Mutating a nanobody against an ABM domain-containing protein

The target, an ABM domain-containing protein from a Deltaproteobacteria bacterium: MSVKVAILAMVIGAVPAAPRSGGTTARIARVWNGQVSSARADEYERYLYDNGIKALRRTRGNLGAQMFRRAAGERAYFVVISYWPSEESIRAWAGENLTKTRMLPRDPEFLIDPETEVKHYVIAADER

The starting nanobody, numbered sequentially along its chain: EVQLVESGGGLVQAGGSLRLSCVASGITLGDNLMAWYRQPPGNERDWVATIDGDIIIYADSVKGRFTVSRDNAKNTLYLQMNSLEPEDTATYYCWDAYENIWGQGTLVTVSS

Here is the predicted structure of the unmutated complex.
């Protein structure tokens, strides 16, 4: 028994460790949509990067942010996806009402028909 | 009901001063991101200034002449306007970013 236990313990101890859990993993995506005049799209992109993306990345709990842009006639459409470990962690960005849009300093100058609510998604698959 | 109500507008000669107030009800302003905008007659709404916590930024056209302040005990945002010019004639609005709400505005007319 002692030899089997010692061997089994050594074999168990030699089994490769499971991947460490404890790194911060994004589990929630917050997906914001907006639209602006095409004439102001380049200006808005710079503004959204400086005031939105940079601010998101400095927010406690944020794991990443992406900005997407699509032109369609007289409108430019923007999507910002921000990544978080939990829906509750979004409170550091959005405040008490987690799905409320966080307006940026000059958003009323640019945004056409801005969203009032922002949808959150569980990241069901992540092949990066 | 959440409301913002501006006051303090009026007629003033060029070079004069006015102080606008924006009183909030149904919401506590705290350190909310807020802004002043103005709409000149027949024109679109223009950004004037933003306050975000303790950080205040101004449009170039008003920098040095206008000052934003906040009194949380009175739940009020202020815009002190000095050295007024005829080009400052507009309806002035306050805006709260958290609720995305506007006041009804207060008219400022600057005569030459």

All structures and effects on binding described here were computed, not measured in an experiment.

Round 1. Predicted binding to the target after L33I was greatly reduced. In the starting design, L33 of the binder's CDR1 lay against target P105, but the variant could not be placed reliably on the target. Isoleucine is as hydrophobic as leucine but branches closer to the backbone, so shape may have mattered here.

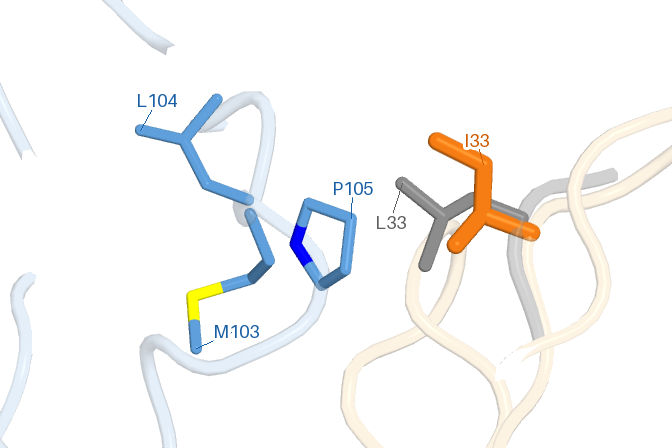
L33I beside target M103, L104 and P105, with the old side chain gray, the new one orange and target residues blue. Each close-up shows one of several predicted models, with close polar atoms joined by dashes; some don't hold up in repeat predictions, and the text doesn't count them.

Round 2. Per the model, Y98L probably lowered affinity for the target. Y98 in CDR3 had only grazed target A94, E96, N97, K100 and T101, and with leucine the binding arrangement became uncertain. Such faint contacts do not readily explain the loss.

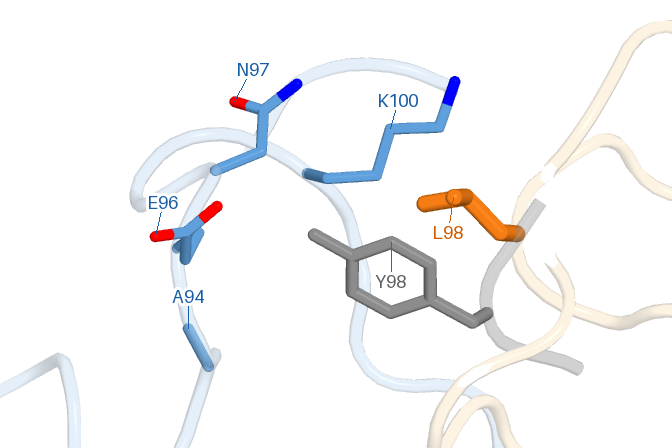
Y98L beside target A94, E96, N97 and K100.

Round 3. Versus the best design so far, still the starting one, L33I+Y98Q was predicted to be a much weaker binder. It altered the side chain on target P105 and replaced the CDR3 ring with a polar amide, and no dependable complex emerged. L33I had done similar damage alone, so the effect of glutamine remained unknown.

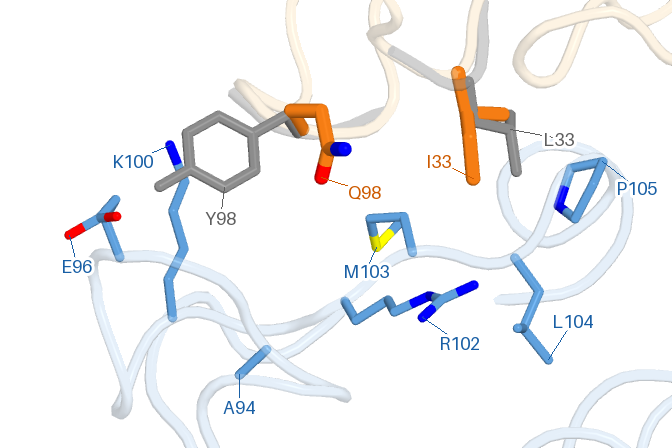
L33I+Y98Q near target A94, E96, K100, M103 and P105.

Round 4. Modelled binding after I57V improved, and this variant became the best design so far. I57 in CDR2 had made no consistent contact, whereas the smaller valine rested against target R106. Elsewhere, binder I55 gained a contact with target P105, and binder Y98 formed a backbone hydrogen bond to target K100. Binder A97 lost its contact with target M103, and binder E99 its salt bridge to K100. Removing one methyl group seems to have let the whole nanobody settle differently.

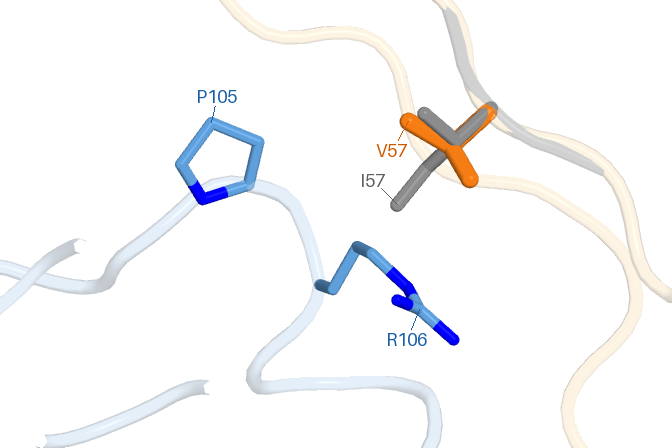
I57V beside target P105 and R106, with the old binder laid onto the new pose.

Round 5. The model suggested that Y98F, added to I57V, lowered affinity. Phenylalanine, which lacks tyrosine's hydroxyl, kept the backbone hydrogen bond to target K100 but no longer packed against that residue. The lost packing may explain the drop in this setting.

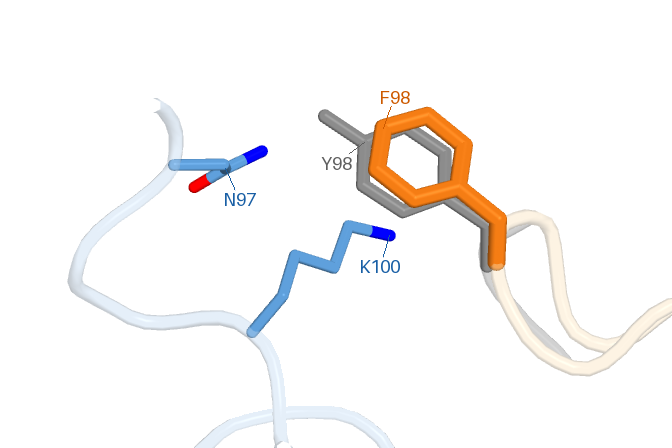
Y98F beside target N97 and K100.

Round 6. Against the best design so far, T28I was probably the weaker binder in the prediction. T28 in CDR1 had no lasting contact with the target, yet the more hydrophobic isoleucine left the complex poorly defined. The contacts offer no explanation.

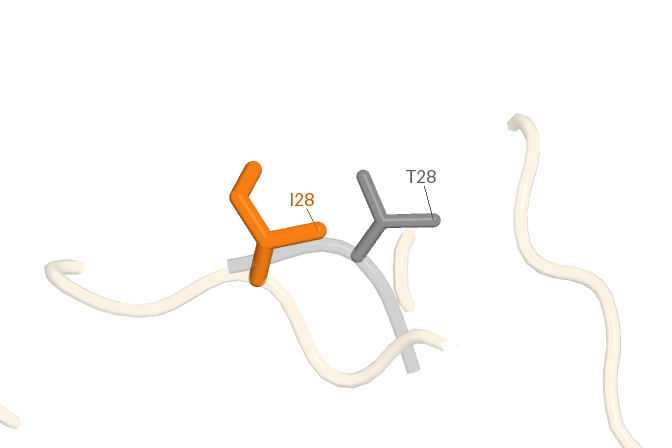
T28I, with no target residue close enough to be drawn.

Round 7. Computed binding after L33G+D52S fell sharply. In the I57V design, binder L33 lay against target M103, while D52 in CDR2 only brushed M103 and P105. The variant found no convincing position on the target. Losing the leucine side chain plausibly left a gap, but the two mutations were not tested separately.

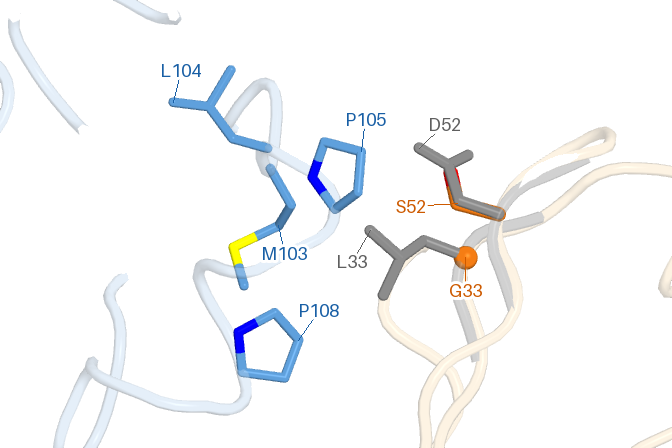
L33G+D52S laid onto the earlier design's pose, near target M103, L104, P105 and P108.

Round 8. According to the model, T50V+W95L probably lowered affinity a great deal. T50 in CDR2 had touched target P105 and P108, and W95 in CDR3 had spanned target M103, P108 and P114. The pair removed a hydroxyl and a broad ring, and the resulting complex was unreliable. Either change could have been responsible.

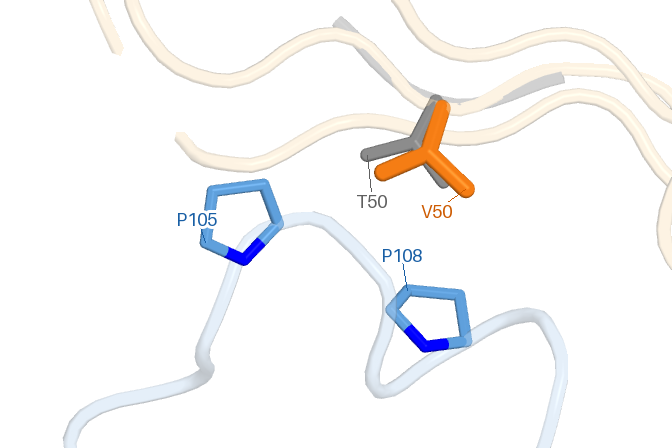
T50V laid onto the earlier design's pose, beside target P105 and P108.

Round 9. Next to the best design so far, L33Y+I55A was expected to be a far weaker binder. It put a bulky ring where binder L33 had met target M103, and shortened the CDR2 side chain that had met target P105. No clear binding arrangement remained. Crowding at one position or lost packing at the other could account for this.

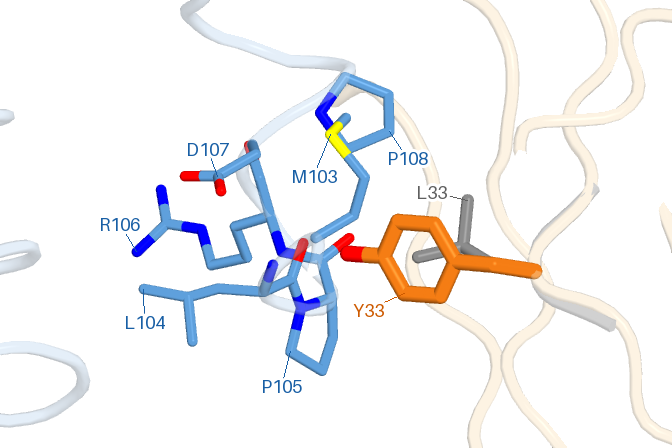
L33Y laid onto the earlier design's pose, near target M103, P105, R106 and P108.

Round 10. Predicted binding after W95I was greatly reduced. The tryptophan had covered target M103, P108 and P114, and with isoleucine the model could not settle on a complex. This single mutation suggested that a small hydrophobic side chain could not replace a flat ring wide enough to reach a methionine and two prolines.

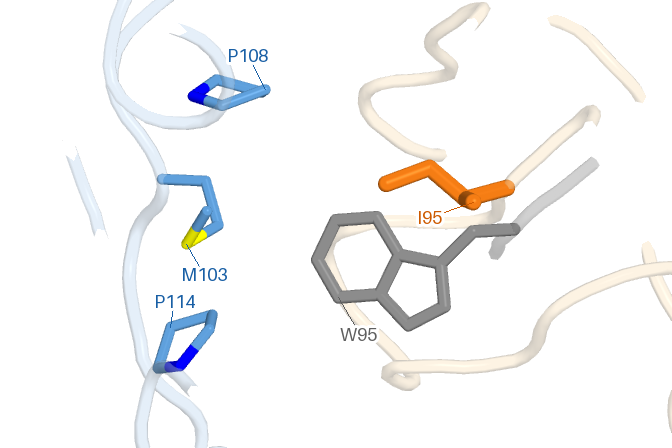
W95I beside target M103, P108 and P114.

Round 11. Per the model, N100T probably cut affinity severely. N100 in the binder's CDR3 had rested against target T116, and the threonine variant had no trustworthy placement. Threonine branches next to the backbone and tolerates fewer conformations than asparagine, so it may have strained the loop.

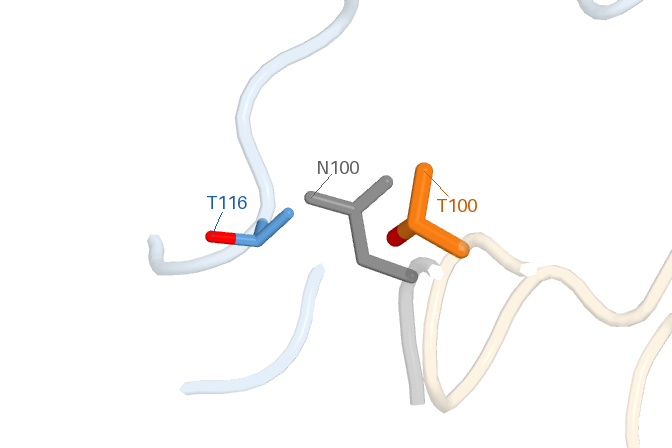
N100T beside target T116.

Round 12. Versus the best design so far, D52V was probably the stronger binder in the model, and it was carried forward with I57V. The aspartate had only skimmed target M103 and P105, whereas valine packed against P105. A small hydrophobic side chain likely suited the proline ring better than a charged group, which is costly to shield from water.

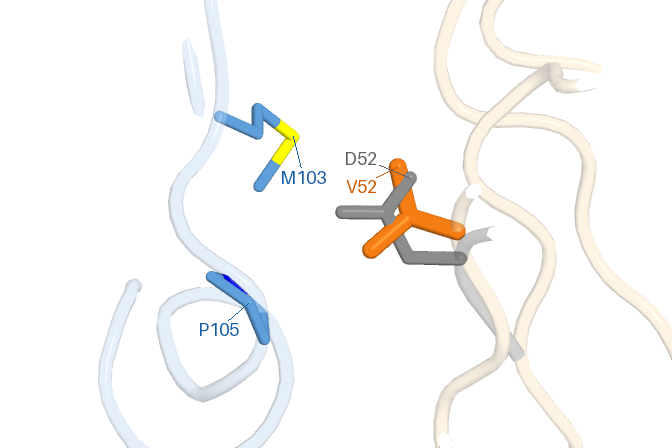
D52V beside target M103 and P105.

Round 13. Modelled binding after T50A dropped steeply. In the D52V+I57V design, binder T50 both packed against target P105 and hydrogen-bonded to its backbone. Alanine cannot make that side-chain bond and offers less surface, and the variant's position became uncertain. The hydroxyl may have mattered, since T50V in round 8 had also removed it, although alongside another mutation.

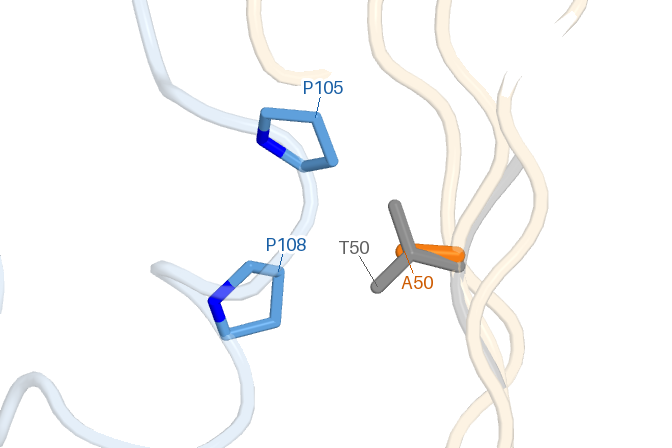
T50A beside target P105 and P108.

Round 14. The prediction was that A35N lowered affinity substantially. A35, at the end of CDR1, had sat against target P108, and asparagine gave no well-defined complex. A larger, polar side chain probably fitted poorly in a tight space facing a proline ring.

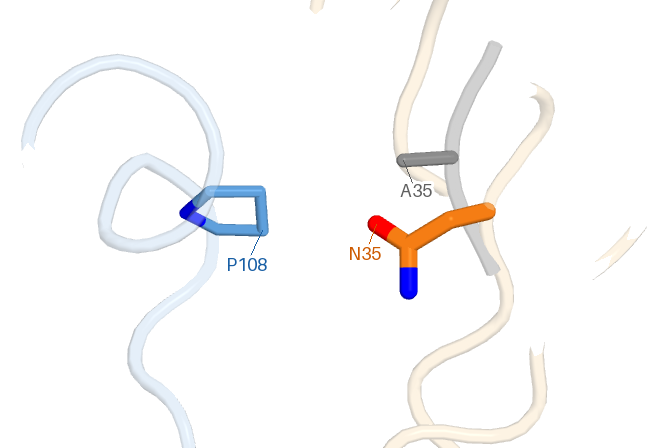
A35N beside target P108.

Round 15. Compared with the best design so far, L33M was predicted to be much the weaker binder. Binder L33 had still lain against target M103, and the longer, more flexible methionine yielded no credible complex. Together with L33I, this suggested that the position needed leucine's particular shape as well as its hydrophobicity.

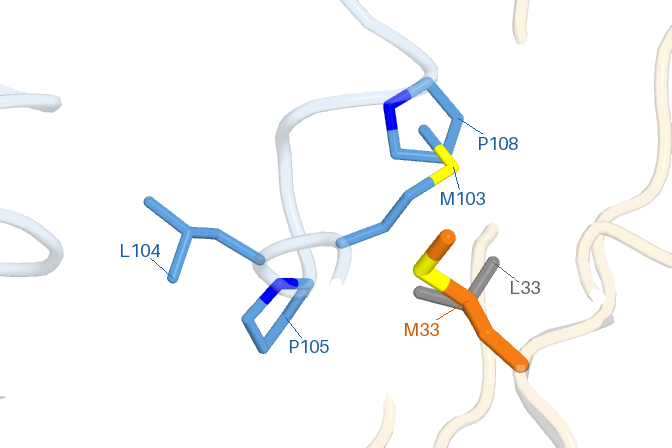
L33M laid onto the earlier design's pose, near target M103, L104, P105 and P108.

Round 16. Computed binding after Y98F+N100G improved, and both mutations joined the best design so far. Binder F98 kept the packing and backbone hydrogen bond that tyrosine had made with target K100, and added packing against target N97. Binder G100 only grazed target T116, while framework Y37 gained packing against target P108. Y98F had been unfavorable in round 5, before D52V was present. Glycine may have freed the loop to seat the ring better, in contrast to threonine, but neither mutation can be credited alone.

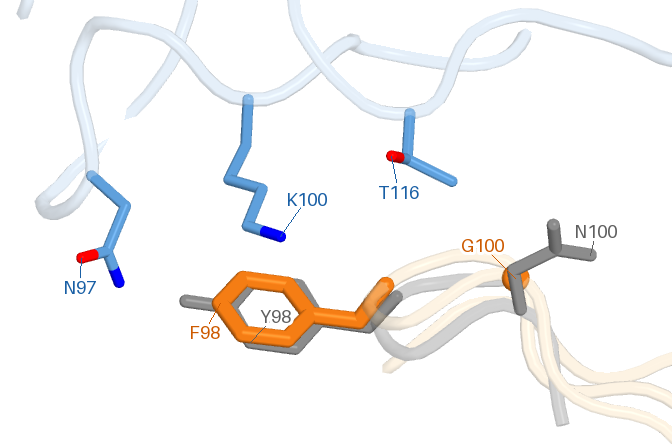
Y98F+N100G beside target N97, K100 and T116.

Round 17. In the model, I55Y+A97V probably lowered affinity by a wide margin. Binder I55 had touched target P105, and A97 in CDR3 was again in contact with target M103. With both side chains enlarged, the nanobody could not be positioned with confidence. Crowding was a plausible cause, though it could not be assigned to either site.

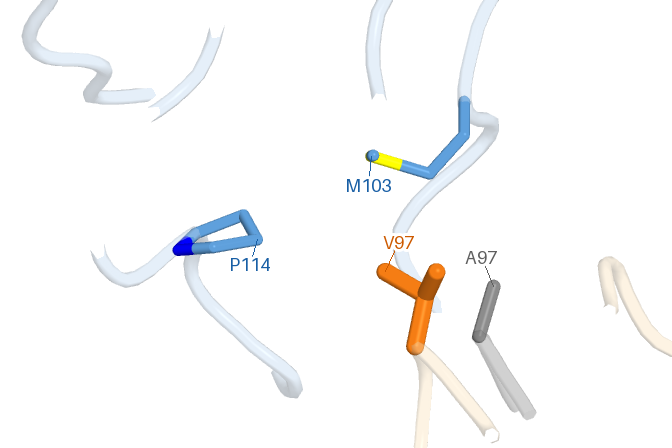
A97V beside target M103 and P114.

The best design overall came from round 16 and carried D52V+I57V+Y98F+N100G. It was predicted to bind far better than the starting nanobody, with moderate confidence in the modelled interface.

Its sequence: EVQLVESGGGLVQAGGSLRLSCVASGITLGDNLMAWYRQPPGNERDWVATIVGDIIVYADSVKGRFTVSRDNAKNTLYLQMNSLEPEDTATYYCWDAFEGIWGQGTLVTVSS

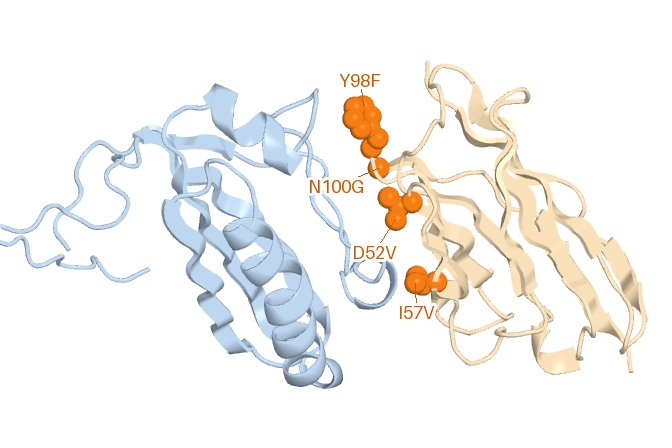
The final complex, with the target pale blue, the binder pale orange and the side chains that differ from the start as orange spheres.

The predictions favored a closely fitted, mostly hydrophobic surface over the target's M103 and P105 in a loop and P108 in the adjoining helix. Target P105 was best served by compact side chains: binder V52, I55 and V57, with T50 adding a hydrogen bond to its backbone. Target M103 was met by leucine at binder position 33, alanine at 97 and tryptophan at 95, which also reached target P114. Target P108 took the small binder A35 and two framework rings, Y37, which hydrogen-bonded to its backbone, and W47, which also touched target E109. At target N97 and K100, the predictions favored an aromatic ring and a backbone hydrogen bond from binder position 98, with phenylalanine succeeding in the design that also had V52 and G100.

In the binder, the predictions argued against replacing L33 even with similar residues, shrinking W95 or T50, putting asparagine at 35 or threonine at 100, and enlarging 55 and 97 together. They preferred valine to a charged aspartate beside target P105, and they did not require the starting salt bridge to target K100.